# Tuning a minibinder against a saccharopine dehydrogenase domain

We start with an 82-residue minibinder that rests one helix and one strand against its target, a saccharopine dehydrogenase NADP-binding domain-containing protein from Vagococcus fluvialis.

The target sequence: MKNKLLIIGGHGAVGSIILKDLIRKGIPESKIVIAGRNKEKMAAFIKKEKLAIDYLTLDIHQPVDKEVLKDIRMILMCIDQVGTEFVSELINLKIDYVDIYS

The starting binder: MKARIIKLSLSGGKEYGIYFPPNDDPKDDSEFLADYRFEVREVIVEYAFRRINNDDSEETEKELQRLLEALEKRYEEYLKKR

Co-folded model of the target and the binder:
């Protein structure tokens, strides 16, 4: 069942604000996953903020691992990115995509 | 933050492109743009909340449509006054 939200850049300035708004709205932390290239920064962020969210390492310039995204219903893109390769992979997986950072 | 078009789809296939204004120079931004960016974020949060709970009800889609249309109208009115 796809019921998780993936926030790419969720530990960054914009992403963390949206992440906290989602939790305040009542979304269970178990349904939130942040993603980025630096697992140590994400783990430190989660520990500092005392969150019970998951993280995953993801490079948007590499092919998408379908298994990593199997439970993802929607992706929020909170980092600056260029190109359409990542977005094309999401369309093929029928995952809703929202880009809020340029 | 650079300007971006945030694309959101409703279950009936209708798409909305919500302009998210840049935040490059906070001293030059009006109170309107600051409030508008906040409201866009609130709509994104509501959208995400409904989607991950698999709430596809007609009532939810109608409310999301109302929120998205209100955002579009507010920004269009701002552009007319600029």
């Amino acid at each position: 069942m796809k019921n998780k939200l993936l926030i790419i850049g969720g530990h960054g300035a914009v992403g963390s604000i949206i992440l906290k708004d989602l939790i305040r709205k009542g979304i269970p932390e178990s349904k939130i996953v942040i993603a980025g290239r630096n697992k140590e920064k994400m783990a430190a962020f989660i520990k500092k903020e005392k969150l019970a969210i998951d993280y995953l390492t993801l490079d948007i310039h590499q092919p998408v691992d379908k298994e990593v995204l199997k439970d993802i219903r929607m992706i929020l893109m909170c980092i600056d990115q260029v190109g359409t390769e990542f977005v094309s992979e999401l369309i093929n997986l029928k995952i809703d995509y929202v880009d809020i950072y340029s | 933050m650079k300007a971006r078009i945030i694309k959101l789809s409703l279950s009936g296939g209708k798409e909305y492109g919500i302009y998210f204004p840049p935040n490059d120079d906070p001293k030059d931004d009006s109170e309107f743009l600051a409030d508008y960016r906040f409201e866009v974020r609130e709509v994104i949060v509501e959208y995400a909340f409904r989607r991950i709970n698999n709430d596809d009800s007609e009532e939810t889609e109608k409310e999301l449509q109302r929120l998205l249309e209100a955002l579009e109208k507010r920004y269009e009115e701002y552009l007319k006054k600029r």

All the structures and binding outcomes here come from computation, and none has been measured.

Along the binder's helix, Val45, Ala48, Phe49 and Ile52 cover a hydrophobic patch that includes the target's Leu5, Leu22, Ile27 and Met74. Around it, binder Arg41, Glu46 and Arg51 form salt bridges with target Asp21, Lys25 and Asp96, respectively. The binder's first strand lays Arg4, Ile6 and Leu8 against the target's final stretch, from Val98 to Ser102.

At each step we mutate the parent sequence, meaning the best design so far, and compare the result with it.

## A48W

With A48W, predicted binding goes down sharply. The binder's small Ala48 sits against target Met74, and with tryptophan there the complex has no reliable pose. The ring is probably too bulky to fit under the helix, so we keep the parent sequence.

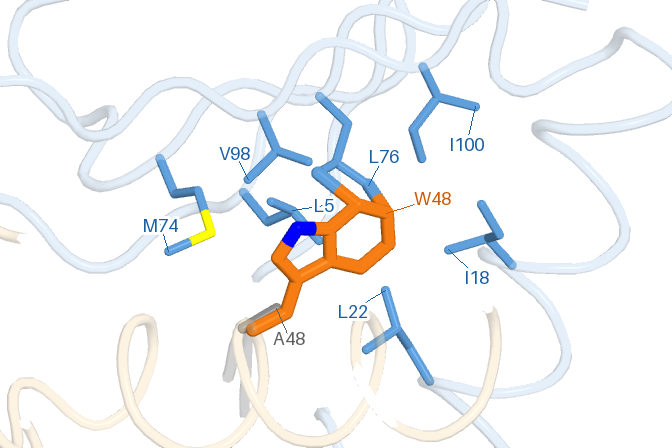
A48W, with the old side chain in gray, the new one in orange, and target residues including Leu22, Met74 and Val98 in blue. In every panel, a dashed line is a polar contact in that particular model; the text follows the consensus of the predictions, so the two can differ.

## I52G

It seems that I52G, placed in the parent sequence, is inconsequential for predicted binding. Isoleucine touches target Asn3, Leu5, Ile27 and Lys31, while glycine offers just a backbone hydrogen bond to Lys31. That packing looks dispensable, but with nothing gained, Ile52 stays.

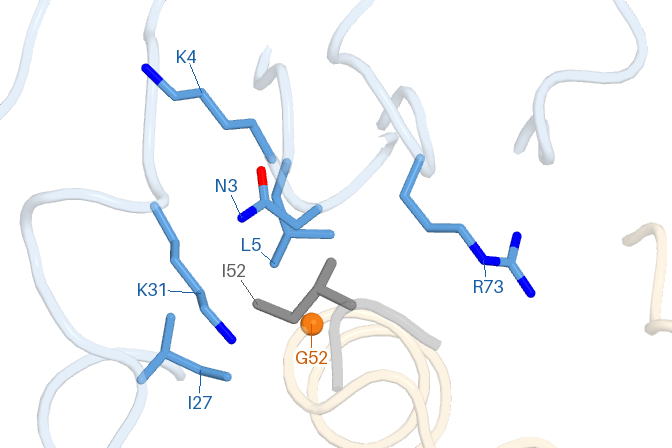
I52G beside target Asn3, Leu5, Ile27 and Lys31.

## A48I

A48I appears to have little effect on modelled binding. Isoleucine reaches beyond target Met74 to Leu5, Leu22 and Val98. There is evidently room for a branched hydrophobic side chain, yet the added contact brings no clear benefit, and we leave it aside.

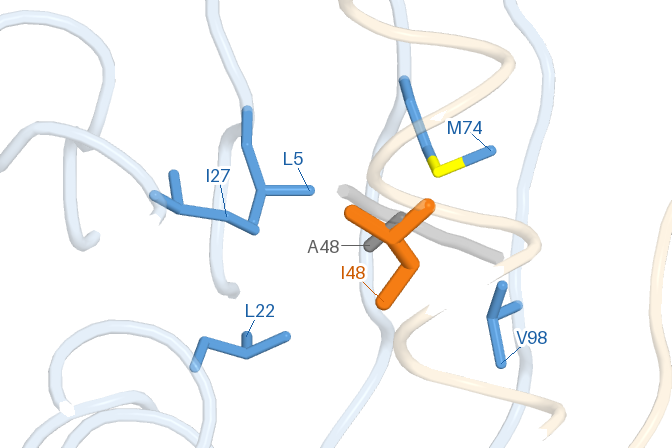
A48I among target Leu5, Leu22, Met74 and Val98.

## R41E

What happens to predicted binding with R41E is that it stays put. Arginine lies against target Ile17 and Ile18 and pairs with Asp21. Glutamate gives that up and sets a negative charge near Asp21, so the contacts do not explain the tolerance. The parent sequence stands.

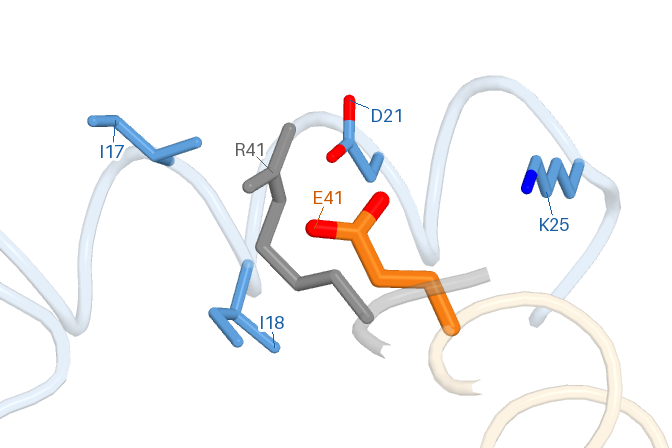
R41E near target Ile17, Ile18 and Asp21.

## R41K

R41K seems unfavorable to computed binding. Lysine keeps the salt bridge to target Asp21 but loses Ile17 and Ile18. Since glutamate loses them too at no evident cost, we cannot simply blame the packing. We keep arginine.

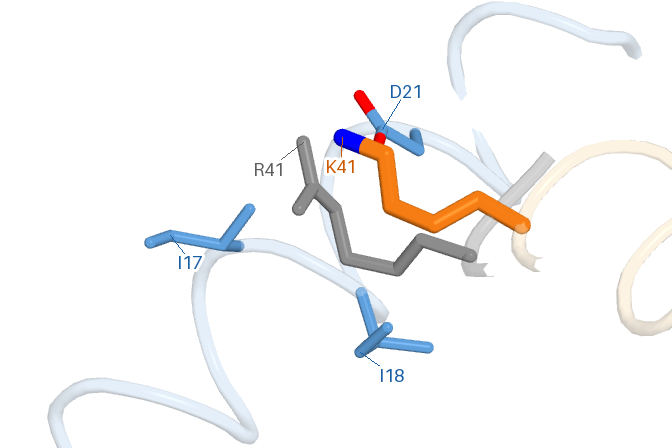
R41K with target Ile17, Ile18 and Asp21.

## A48Q/N53T

A48Q/N53T appears to impair predicted binding severely, and we discard it. In the parent sequence, Ala48 touches target Met74 and Asn53 hydrogen-bonds to target Lys31; the variant cannot be placed with confidence. Burying a polar glutamine in a hydrophobic patch is a plausible cause, though the threonine may contribute.

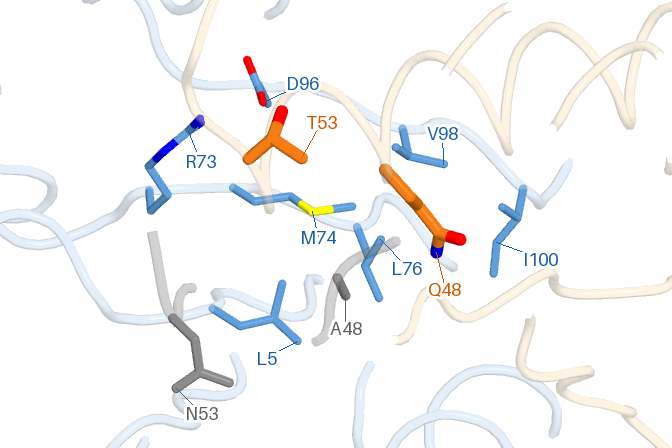
A48Q/N53T laid onto the earlier pose, near target Leu5, Arg73, Met74 and Val98.

## K2G/I52M

With K2G/I52M, predicted binding holds about level. Binder position 2 only grazes target Ser102 either way. Methionine keeps target Leu5 and Ile27 and trades Asn3 and Lys31 for Lys4 and Arg73. Position 52 again looks permissive, and the parent sequence is unchanged.

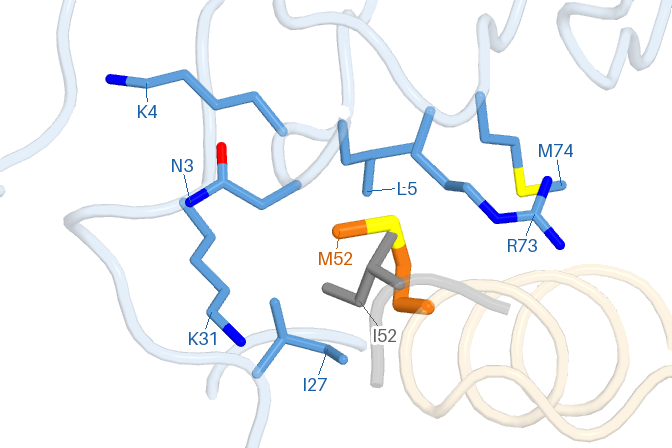
I52M among target Lys4, Leu5, Ile27 and Arg73.

## K7I/V45W

K7I/V45W seems to make little difference to modelled binding. Binder position 7 still just brushes target Tyr97 and Val98. Valine 45 meets target Asp21, Leu22 and Lys25; tryptophan exchanges Asp21 for Ile27 and hydrogen-bonds to the Lys25 backbone. Binder Phe49 loses Ile27, so gains and losses may cancel. Neither mutation is kept.

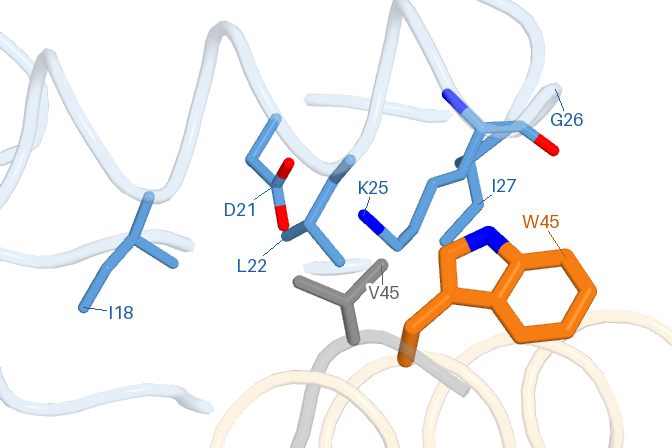
V45W against target Asp21, Leu22, Lys25 and Ile27.

## K7N

K7N appears to improve predicted binding. Lysine hardly reaches target Tyr97 and Val98, and asparagine makes no lasting contact, but the pose shifts. Binder Arg4 and Ile6 now form backbone hydrogen bonds with target Asp99 and Tyr97, and binder Ile5 takes over from Leu8 against target Val98.

The gain may come from this strand pairing, although the contacts do not show why asparagine encourages it. K7N enters the parent sequence.

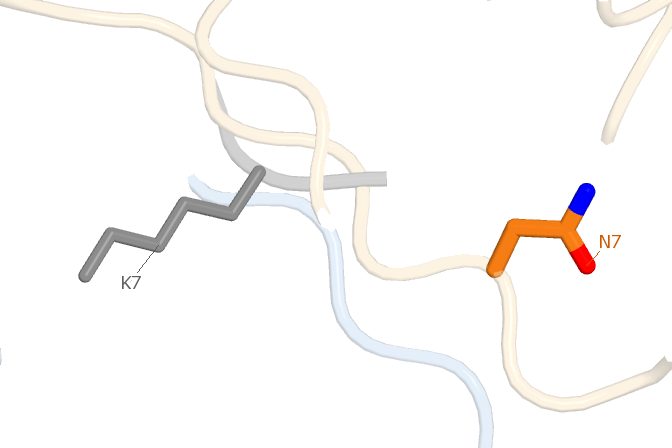
K7N, with the old binder laid onto the new pose and no target residue close enough to draw.

## I5Y

What happens with I5Y is that predicted binding goes up a great deal. Isoleucine rests on target Val98, whereas tyrosine makes a backbone hydrogen bond to Ser102 as the pose shifts again. Binder Asn7 now pairs with the backbone of target Asp99, replacing the previous pairing, while binder Ile6 and Leu8 settle on target Ile100 and Val98.

Tyrosine plausibly favors a better-fitting strand register, that is, a different choice of which residues face each other. We carry I5Y forward with K7N.

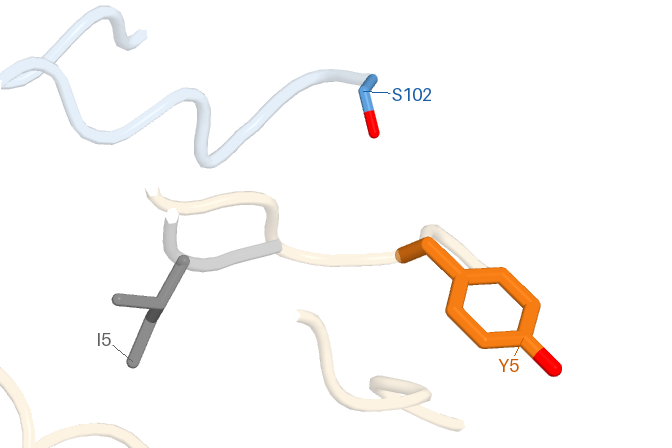
I5Y near target Ser102, with the old binder laid onto the new pose.

## E42A/A48I

It seems that E42A/A48I, placed in the parent sequence, is favorable to predicted binding. Alanine removes a negative charge close to target Asp21. At position 48, where alanine touches target Leu5 and Met74, isoleucine adds Leu22, Leu76 and Val98. Binder Tyr5 also gains backbone pairing with target Tyr101.

A48I alone is neutral in the starting design, so the benefit could reflect reduced repulsion, better filling in the shifted pose, or both. Both mutations join the parent sequence.

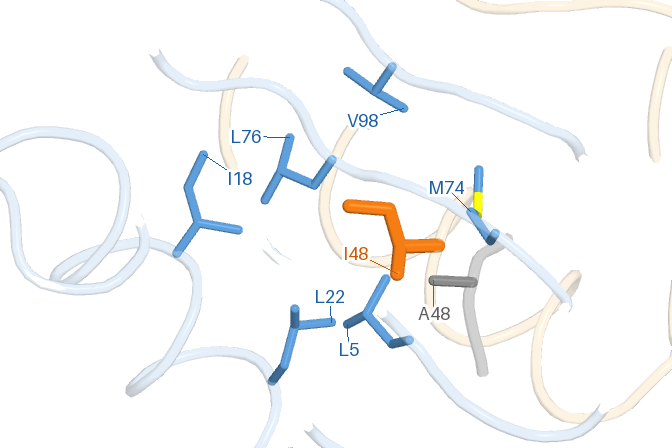
A48I surrounded by target Leu5, Leu22, Met74, Leu76 and Val98.

## R41M/R51M

R41M/R51M appears to weaken computed binding greatly. The salt bridges to target Asp21 and Asp96 both disappear: Met41 makes no stable contact, and Met51 lies against target Arg73 and Met74. Binder Tyr5 also lets go of target Tyr101. Lost charge pairing may matter, but we cannot divide the cost between the arginines, and both stay.

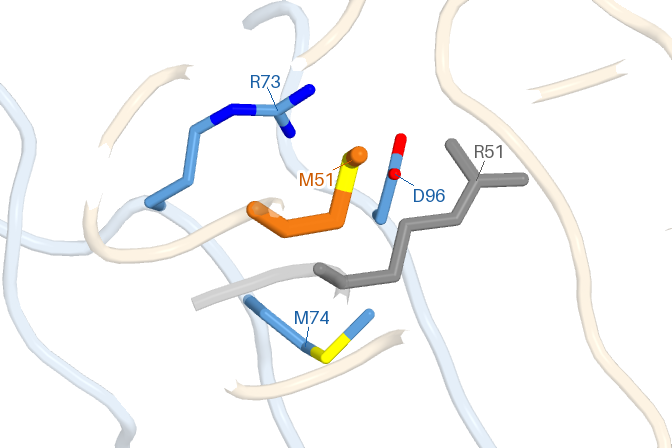
R51M beside target Arg73, Met74 and Asp96.

## I44L

With I44L, predicted binding drops steeply. Isoleucine only skims target Val98, while leucine leans on Ile18, and binder Ser9 loses its hydrogen bonds and packing with target Tyr97. A small change of shape on the helix apparently disturbs the strand, so we retain Ile44.

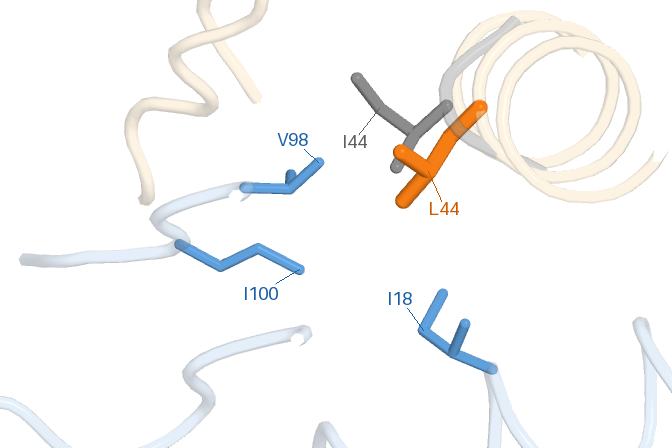
I44L near target Ile18, Val98 and Ile100.

## Y5R/R41M

Y5R/R41M seems highly unfavorable to modelled binding. Tyrosine's packing and backbone pairing with target Tyr101 give way to a backbone hydrogen bond to Ser102. Met41 abandons target Ile17 and Asp21 and scarcely reaches Lys25. Either loss could be responsible, and the pair is dropped.

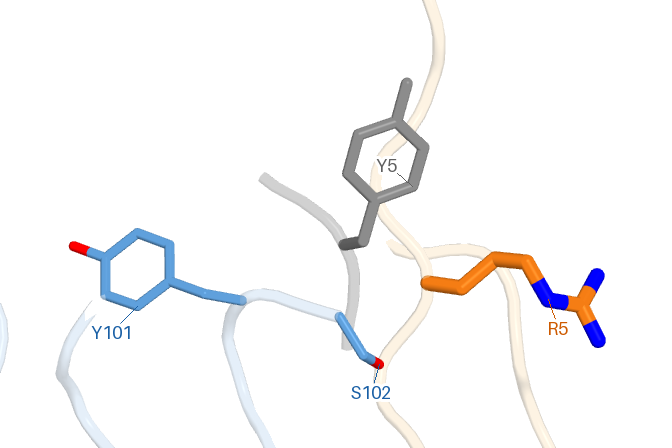
Y5R, from the double mutation, beside target Tyr101 and Ser102.

## E15Y/D56G

E15Y/D56G appears to impair predicted binding heavily. On the binder's second strand, Glu15 hydrogen-bonds to target Tyr97; tyrosine bonds to Asp99 instead and touches Val87 as well as Tyr97. Glycine removes a binder loop's salt bridge to target Arg73. The original polar contacts may be worth more than the new packing, and we take neither mutation.

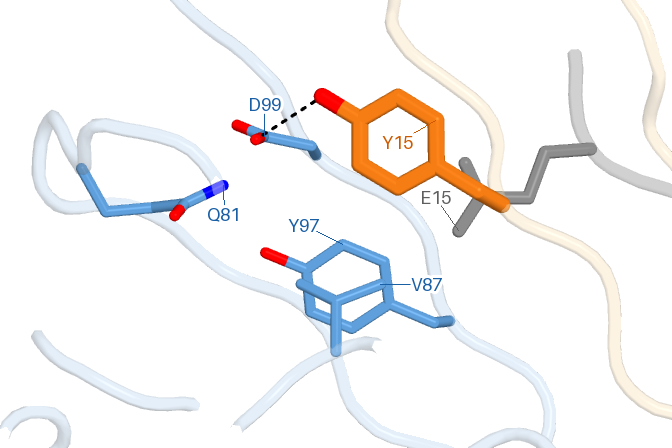
E15Y near target Val87, Tyr97 and Asp99, with the old binder laid onto the new pose.

## Y5R

With Y5R alone, predicted binding goes far down. Arginine again exchanges the packing and pairing with target Tyr101 for a backbone hydrogen bond to Ser102, so this mutation is damaging even without R41M. We keep tyrosine, whose ring probably helps hold the strand in place.

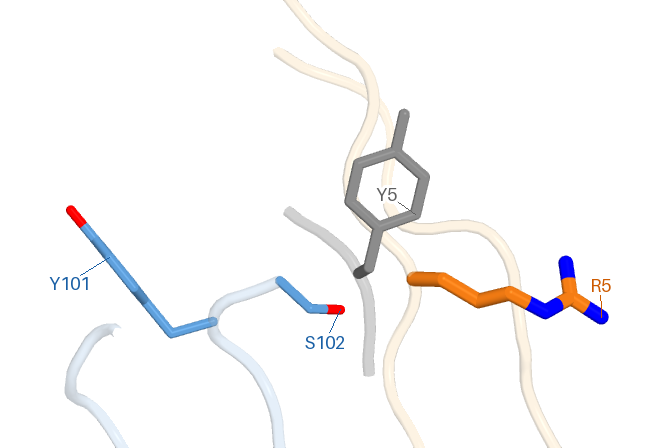
Y5R next to target Tyr101 and Ser102.

## A3W

In the parent sequence, A3W seems unfavorable to computed binding. Alanine, in the binder's opening loop, lightly touches target Tyr101 and Ser102. Tryptophan reaches target Val14, Ile18 and Ile100, but binder Arg4 loses its packing against Ile100 and Tyr101. The ring may be displacing its neighbor, and Ala3 stays.

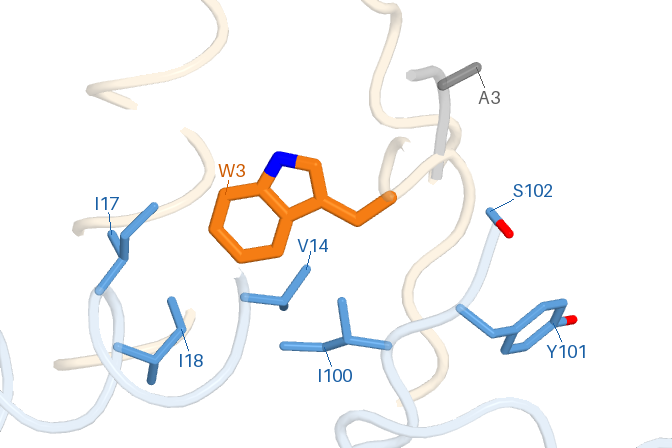
A3W near target Val14, Ile18 and Ile100, with the old binder laid onto the new pose.

## I44F

I44F appears to reduce predicted binding drastically. Phenylalanine loses even isoleucine's faint contact with target Val98. Binder Arg4 comes off target Ile100 and Ser102, and binder Tyr5 loses its backbone pairing. As with leucine, the effect seems to travel to the strand, and we reject it.

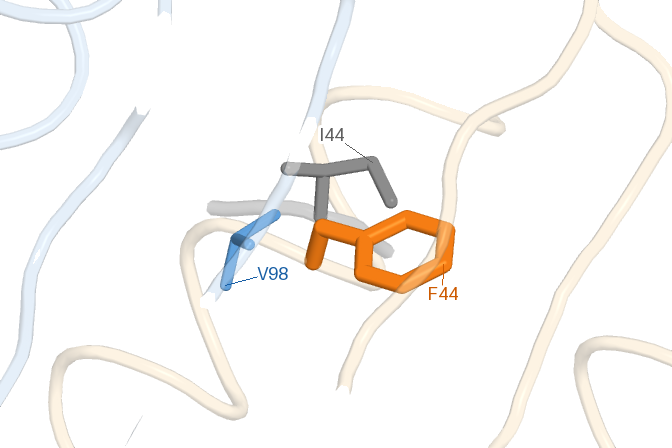
I44F beside target Val98.

## S9I/S11I

What happens to predicted binding with S9I/S11I is that it falls sharply. Ile9 keeps the backbone pairing with target Tyr97 and adds Val87 and Ile91, but lacks the hydroxyl that serine offers to the Tyr97 backbone. Position 11, previously free, now meets target Lys94 and Asp96, while binder Tyr5 loses target Tyr101. Packing at one end of the strand may come at the expense of the other. Neither mutation is kept.

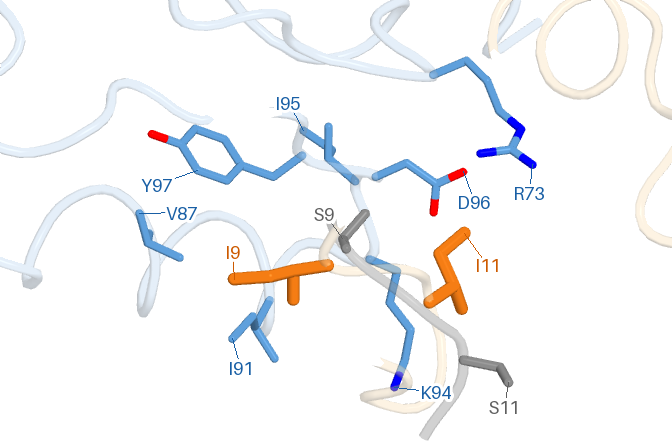
S9I/S11I along target Val87, Ile91, Lys94, Asp96 and Tyr97.

## I5Y/K7N/E42A/A48I and what this target wants

The best design overall carries I5Y/K7N/E42A/A48I. It is predicted to bind far better than the starting design, with a confidently modelled interface.

Its sequence: MKARYINLSLSGGKEYGIYFPPNDDPKDDSEFLADYRFEVRAVIVEYIFRRINNDDSEETEKELQRLLEALEKRYEEYLKKR

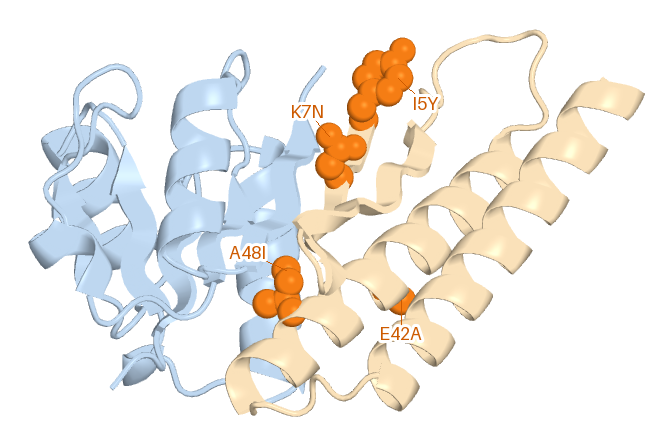
The final complex, with the target in pale blue, the binder in pale orange, and side chains that differ from the start as orange spheres.

The predictions favor a binder strand that pairs with the target's last strand: binder Tyr5, Asn7 and Ser9 opposite target Tyr101, Asp99 and Tyr97. Tyrosine does much better than isoleucine or arginine at position 5, and asparagine better than lysine at 7. Small, polar Ser9 looks worth keeping, though it is only changed alongside Ser11.

On the binder's helix, they favor moderately sized hydrophobic residues. Position 48 accepts alanine or isoleucine over the patch around target Met74, and position 44 prefers isoleucine to leucine or phenylalanine. Positions 45 and 52 are more forgiving, at least in the starting pose. At the rim, the favored binder has a neutral residue at 42 and retains Glu15, Arg41, Arg51 and Asp56, although most of that evidence comes from paired mutations.

They argue against tryptophan at 3 or 48, lysine at 41, and probably a polar residue at 48. Above all, they suggest avoiding extra hydrophobic contact when it loosens the binder's strand from target Tyr97 through Tyr101.